# A minibinder at the surface of an Anaerolineae sortase

The starting design is a helical minibinder of 65 residues, modelled against a sortase from Anaerolineae. Structures and effects on binding here are a prediction model's estimates, not measurements.

Target sequence: MNNQSIFAFCIRICISTALAVTTSFFFLYVSRADNPQAQAGYPTRVTIPTIGLDQKIQPVGIIPVIVDGNTYFTWDVLDNHVGWHNRSALLGQTGNTVLSGHSNVKGRVFYNLYKLHIGDEITIMSGEQSYRYRITQKLLVQEKGASIETRIKNAQWIAPSEDERITLVTCAQPGATHRLIVVAHPVLTIY

Starting design: MTEKEREKMGKKAEKLAKKNPNNKLAFYLLIIGKILYNPAFGDFSEKELKEMEKLYKKYVKEVEK

In silico complex, binder last:
């Protein structure tokens, strides 16, 4: 039995297996680290069974727009997905998580939002984690053509809150003078 | 108006609202402070933001009476 040959063979096997394990671990680590949407409470999908809504959520930021020669900053609204205001609260913590969508243009992801009633349930996924909410308020607020005081008052619904809530808001263009606002609060799952 | 000046206005509005919890003008100041400190929480034009600065000054005077 050649001890030197057996020794060299064992070393080659150990080196090969160590490289394979470290390479696989590196790929797993790199893959997880490159997915910011895996953060706890980051909204990824919304479902509302009573209106058949099932939509992916993507983050939206603030964009500059020019309207009649005026520049202002506004939240972007996705054509074919629900948008999460990327500076609004994460799910499962104190604060207002704000979701937007079109009601009557583009993909119209929120076209049936007007059919919701107080007490209806909304489920929001963060990856595989489920967060359940119940609608507590439904408001139609004036936007275009409203006084500055009315527009200030209406901004409270998408502003930061001191309680845990979610807010769904429509962006209705063109011809819309109003926004639909739906506020929901966490469902207590403890019996 | 600078970002630092907006932050100062927002903090003052919060203080006045806490001190005057049933005052309707103090409530409007709180919302204006949130808009001016974080202007992205409303789709407001530069013209409207300038008008909010005027309203802020007016309402501060009325609440502080």
């Amino acid at each position: 039995m050649n001890n030197q040959s057996i020794f060299a063979f064992c070393i080659r096997i150990c080196i090969s297996t160590a490289l394979a394990v470290t390479t696989s671990f590196f790929f797993l680590y790199v893959s997880r680290a490159d997915n910011p949407q895996a953060q706890a409470g980051y909204p990824t999908r919304v479902t509302i069974p009573t209106i058949g809504l099932d939509q992916k959520i993507q983050p939206v930021g603030i964009i500059p727009v020019i309207v009649d020669g005026n520049t202002y900053f506004t939240w972007d609204v996705l054509d074919n997905h629900v948008g999460w205001h990327n500076r609004s609260a994460l799910l499962g913590q104190t604060g207002n998580t704000v979701l937007s969508g079109h009601s009557n243009v583009k993909g119209r992801v929120f076209y049936n939002l007007y059919k919701l009633h107080i007490g209806d349930e909304i489920t929001i996924m963060s990856g595989e984690q489920s967060y359940r909410y119940r609608i507590t308020q439904k408001l139609l607020v004036q936007e275009k053509g409203a006084s500055i005081e009315t527009r200030i008052k209406n901004a409270q619904w998408i502003a930061p809150s001191e309680d845990e809530r979610i807010t769904l808001v429509t962006c209705a263009q063109p011809g819309a003078t109003h926004r639909l606002i739906v506020v929901a609060h966490p469902v207590l799952t403890i019996y | 108006m600078t970002e630092k000046e907006r932050e100062k206005m927002g903090k003052k509005a919060e203080k006045l609202a806490k001190k005057n919890p049933n005052n309707k003008l103090a409530f409007y100041l709180l919302i204006i402070g949130k808009i001016l400190y974080n202007p992205a929480f409303g789709d407001f034009s530069e013209k409207e933001l300038k008008e909010m600065e005027k309203l802020y000054k007016k309402y501060v005077k009325e609440v502080e009476k």

Binder helices 2 and 3 lie against a target helix that presents I148, R151, I152, A155 and Q156. The binder loop between them reaches the target's strands, where binder D43 hydrogen-bonds to target T74 and forms a salt bridge with target R179.

Each trial is built on, and compared with, the best design so far, called the template. Substitutions come in pairs, so neither can be judged alone. Below, residues belong to the binder unless marked as the target's.

## Helix 2 and the adjoining loop

Trial 1. Is K34N with Y37K favourable or unfavourable for binding?

Result: Strongly unfavourable, by prediction, so the template stays. K34 in helix 2 rests against target A159 and hydrogen-bonds to the backbone of target P160, while Y37 has no lasting contact. The variant cannot be placed reliably on the target. Asparagine may be too short to do the lysine's job.

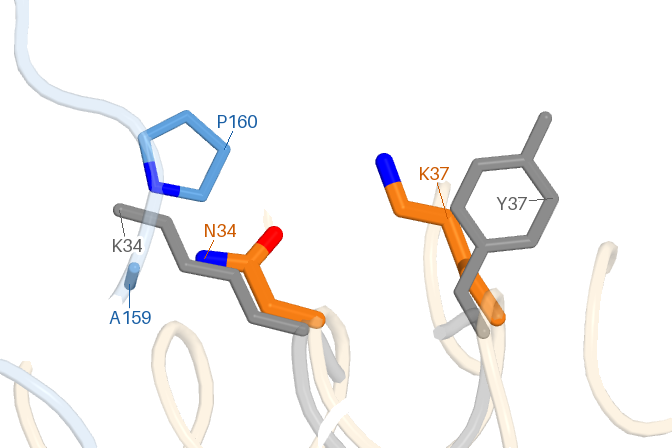
K34N and Y37K near target A159 and P160, with old side chains gray, new ones orange and target residues blue. Throughout, dashed lines are the polar contacts of just the one model drawn; the text goes by what most predictions agree on, which may be fewer bonds.

Trial 2. Does the K8E, P39I variant bind more tightly or more loosely than the template?

Result: More loosely, the model predicts, and it is dropped. Neither K8 in helix 1 nor P39 in the loop holds a steady target contact, yet the variant's placement is uncertain. Contacts do not explain this, though losing proline could make the loop more flexible.

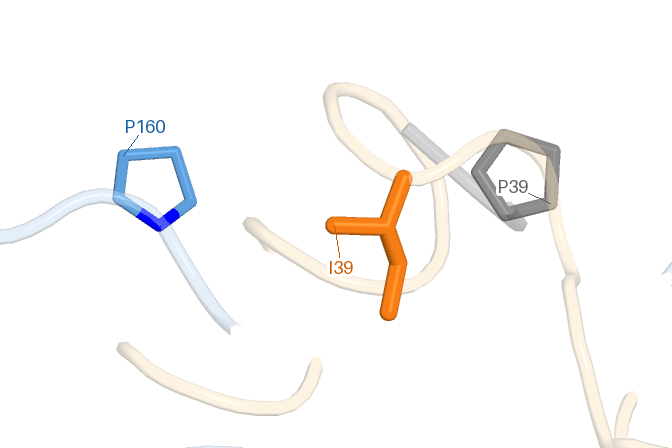
P39I, laid onto the template's pose, near target P160.

## Facing the target helix and its neighbouring loop

Trial 3. What do F41R and L55F do to complex formation?

Result: It is predicted to be heavily disfavoured, and the template stands. F41 in the loop lies against target P160, and L55 in helix 3 against target I148. No dependable binding position emerges for the variant. Arginine brings charge to a nonpolar patch, and phenylalanine may fit poorly in leucine's place.

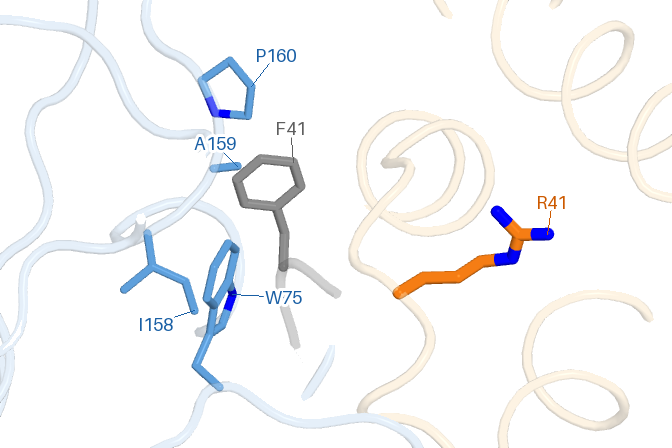
F41R, laid onto the template's pose, with target W75, I158, A159 and P160.

Trial 4. After I31W and I32T, does binding go down?

Result: Yes, predicted binding falls sharply, so neither is kept. Both helix 2 isoleucines cover target I152, and I31 also meets target Q156. The model cannot settle the variant on the target. Tryptophan may be too bulky here, while threonine offers less nonpolar surface.

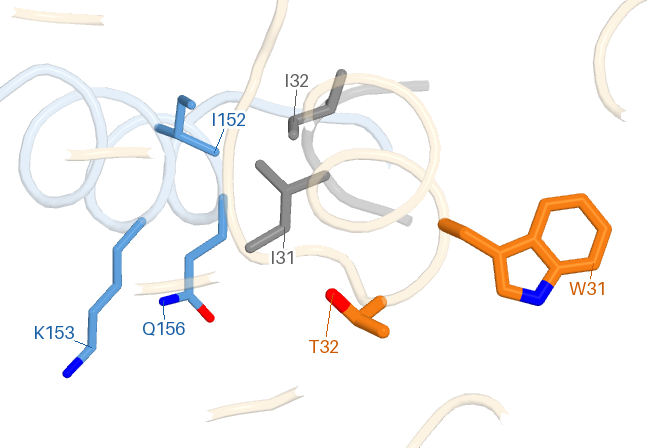
I31W and I32T, laid onto the template's pose, with target I152, K153 and Q156.

Trial 5. Would F27W and I35L tighten or loosen the grip?

Result: They are expected to loosen it greatly and are set aside. In helix 2, F27 only grazes target Q156, whereas I35 sits against target I152 and A155. The variant has no trustworthy placement. Leucine matches isoleucine in size, so branching may matter at 35, or the larger ring at 27 may be responsible.

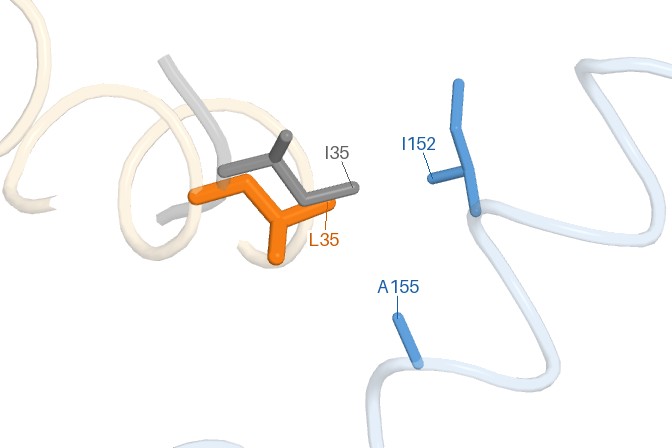
I35L beside target I152 and A155.

## The loop and helix 3

Trial 6. Is F44Y with L55M favourable or unfavourable?

Result: The prediction is very unfavourable, leaving the template unchanged. The loop's F44 nestles among target I148, R151 and A155, and L55 also touches target I148. The variant's binding position is unresolved. Tyrosine's hydroxyl may lack room or a partner, and methionine's flexibility could also cost something.

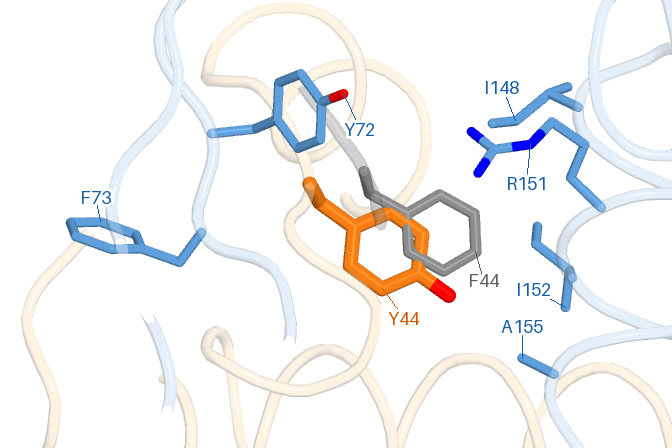
F44Y, laid onto the template's pose, among target residues including I148, R151, I152 and A155.

Trial 7. With E46D and E48Y, is binding tighter or looser?

Result: Much looser in the model, so both are discarded. In helix 3, E46 just brushes target T71, but E48 leans on target I148 and forms a salt bridge with target R151. The variant is not placed with any certainty. Uncharged tyrosine cannot make that bridge, which is a plausible cause.

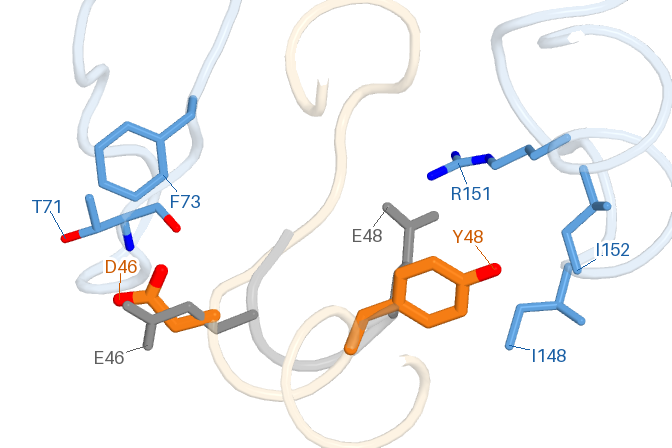
E48Y and E46D with target T71, F73, I148, R151 and I152.

Trial 8. How do F41K and F44I affect complex formation?

Result: It is predicted to suffer badly, and the template stays. The loop gives up both the ring against target P160 and the ring among target I148, R151 and A155, and no reliable complex emerges. Lysine, like arginine, may be unwelcome at 41, and isoleucine may not fill the space at 44.

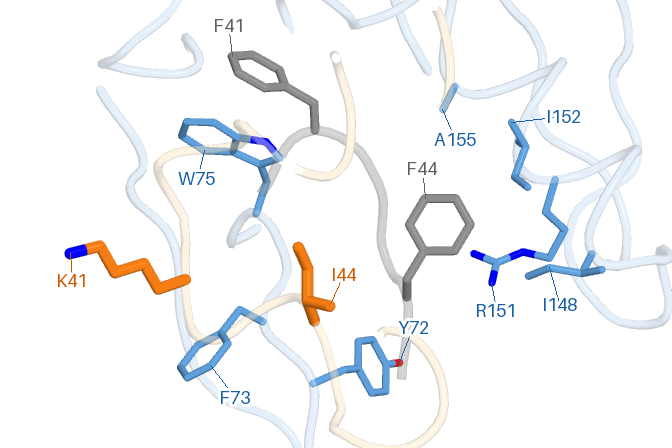
F44I and F41K, laid onto the template's pose, with target residues including W75, I148, R151 and A155.

Trial 9. After F41L and M52I, does binding go down?

Result: No, predicted binding rises greatly, and this becomes the template. L41 lies against target I158 and A159, where F41 touched target P160. In helix 3, I52 keeps methionine's contacts with target I148 and I152. Elsewhere, F27 settles onto target Q156, Y28 onto target I152 and P39 onto target F73, while F44 loses target I148 and A155. More compact nonpolar side chains may let the binder seat itself better.

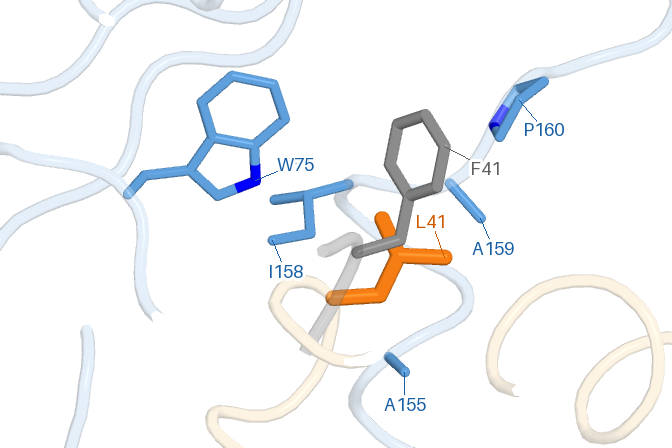
F41L with target W75, A155, I158, A159 and P160.

Trial 10. Would N38D and A40L tighten or loosen the grip?

Result: Loosen it considerably, by prediction, so neither is carried forward. In the loop, N38 only skims target I62 and W75, whereas D38 forms a salt bridge with target R87. A40 touches target I62, F73, T74 and W75, but L40 keeps only I62 and F73. F44 regains target I148, while the contacts just gained by F27, Y28 and P39 disappear. Leucine may push the loop outward, costing more than the bridge repays.

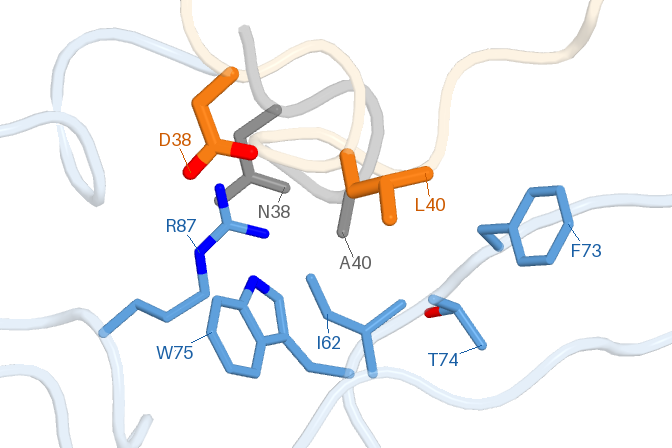
A40L and N38D with target I62, F73, T74, W75 and R87.

Trial 11. Is T2V with E48D favourable or unfavourable?

Result: Favourable in the prediction, and both enter the template. Position 2 in helix 1 has no steady target contact before or after. D48 retains the contact with target I148 and the salt bridge with target R151. F44 regains target I148 but loses a backbone hydrogen bond to target F73, which P39 and A40 also leave. The shorter acid may hold the bridge more snugly, though the contacts do not clearly explain the gain.

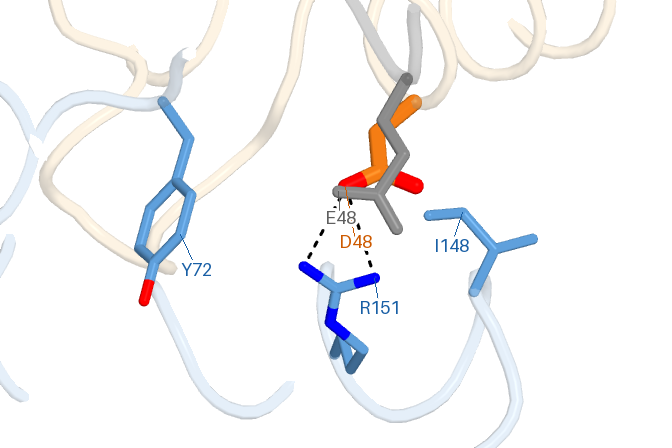
E48D with target Y72, I148 and R151.

Trial 12. Does the F44N, Y59K variant bind more tightly or more loosely?

Result: Far more loosely, as modelled, and it is dropped. F44 now lies against target I148, R151 and I152, while Y59 in helix 3 hardly reaches target E149. The variant finds no convincing position. Small, polar asparagine probably cannot replace the ring, even if lysine might complement the target's glutamate.

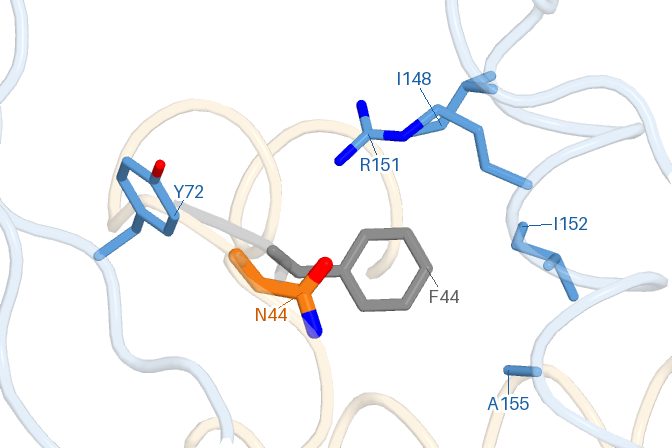
F44N, laid onto the template's pose, with target Y72, I148, R151, I152 and A155.

## The loop and its flanking helices

Trial 13. What happens to complex formation with I31T and L55W?

Result: It is predicted to be strongly disfavoured, so the template stands. T31 keeps target Q156 but loses target I152. W55 presses against target I148, E149 and I152, which L55 only grazes in this template. Added contact need not help: tryptophan may crowd the interface, while threonine leaves nonpolar surface less well covered.

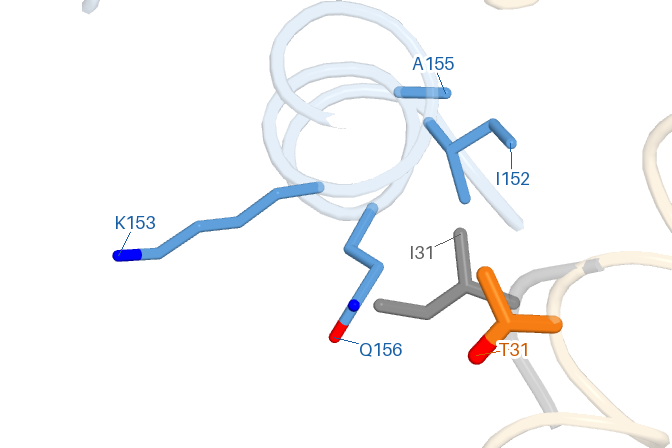
I31T with target I152, K153, A155 and Q156.

Trial 14. After A40G and L41F, does binding go down?

Result: Yes, it drops steeply in the prediction, and neither is kept. A40's contacts with target I62, T74 and W75 become faint with glycine. F41 keeps leucine's contacts with target I158 and A159 and adds target W75 and P160. Losing the methyl group may loosen the loop, and the restored ring may again fit less well than leucine.

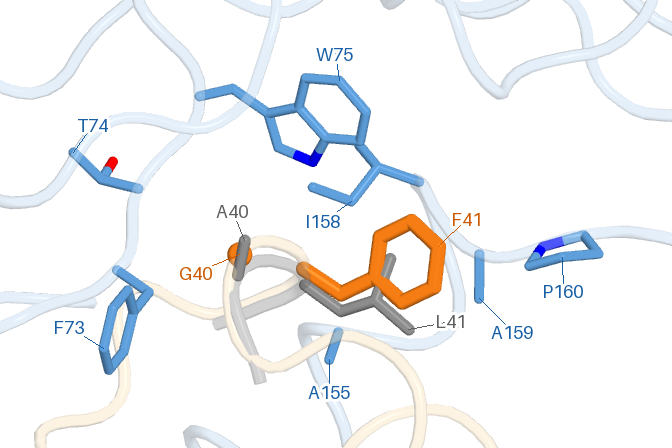
L41F and A40G with target residues including T74, W75, I158, A159 and P160.

Trial 15. Would F44P and L55I tighten or loosen the grip?

Result: The model expects a much looser grip, so the template stays. Proline removes the ring from target I148, R151 and I152 and constrains the loop's backbone. L55 has only slight contact with the target helix to lose. The variant cannot be positioned reliably, and the change at 44 seems the likelier cause.

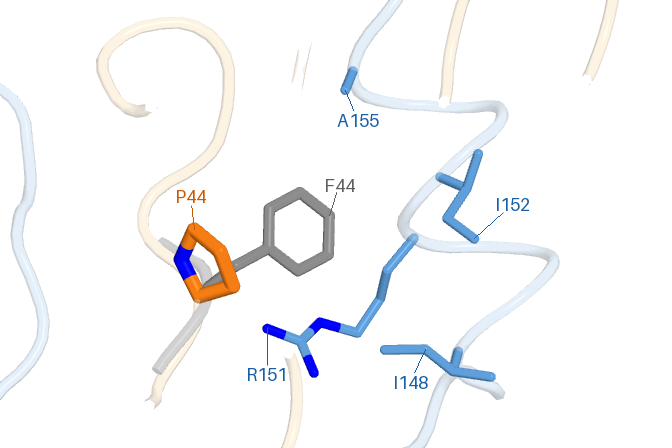
F44P, laid onto the template's pose, with target I148, R151, I152 and A155.

Trial 16. Is I31L with Y37K favourable or unfavourable?

Result: Favourable, by prediction, and both are carried forward. L31 keeps target I152 and Q156 and also reaches target K153. K37 brushes target R87, where tyrosine had no lasting contact. Leucine may follow the target helix more closely without tryptophan's bulk. Y37K's presence here also points to K34N as the problem in trial 1, although the templates differ.

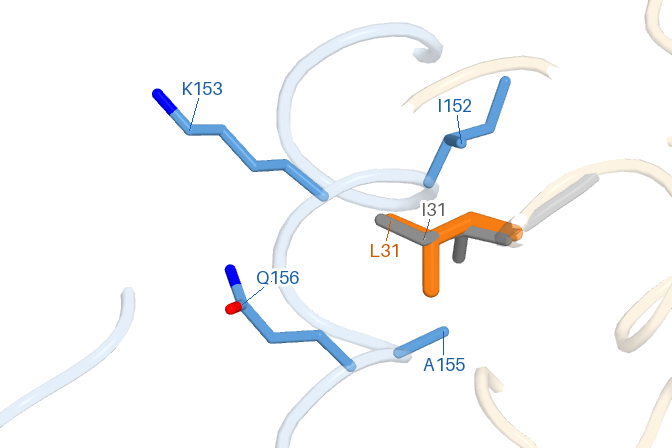
I31L with target I152, K153, A155 and Q156.

## The assembled interface

The best design overall comes from trial 16 and carries T2V, I31L, Y37K, F41L, E48D and M52I. It is predicted to bind far better than the start, and its interface is modelled with confidence.

Final design: MVEKEREKMGKKAEKLAKKNPNNKLAFYLLLIGKILKNPALGDFSEKDLKEIEKLYKKYVKEVEK

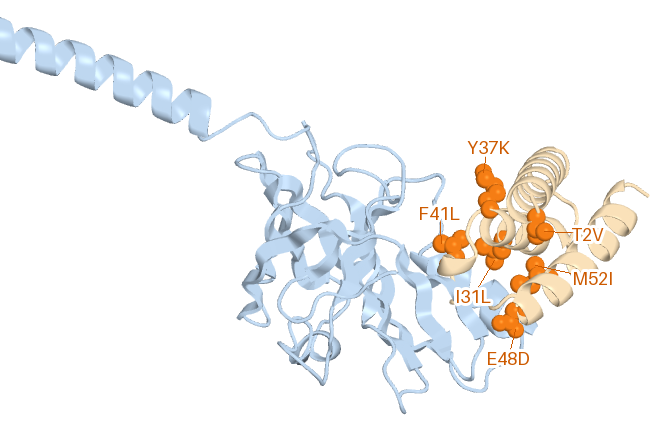
The whole final complex, with the target pale blue, the binder pale orange and side chains that differ from the start as orange spheres.

## What this target wants

The predictions favour medium-sized nonpolar side chains against the target helix. L31, I32, I35 and I52 gather around target I152, supported by Y28, and I52 also covers target I148. In the loop, they favour alanine at 40 against target I62, T74 and W75, leucine at 41 against target I158 and A159, and phenylalanine at 44 against target I148, R151 and I152.

Acids meet the target's arginines: D48 pairs with target R151, and D43, never varied, with target R179. K18 adds a salt bridge with target E162.

Since every trial pairs substitutions, the cautions are inferences. The predictions argue against positive charge at 41, either leucine or glycine at 40, tryptophan or threonine at 31, and losing the acid at 48. Every variant that replaces F44 or L55 fares much worse, although L55 makes little contact in the later templates. Close fit appears to matter more than added bulk or an extra contact.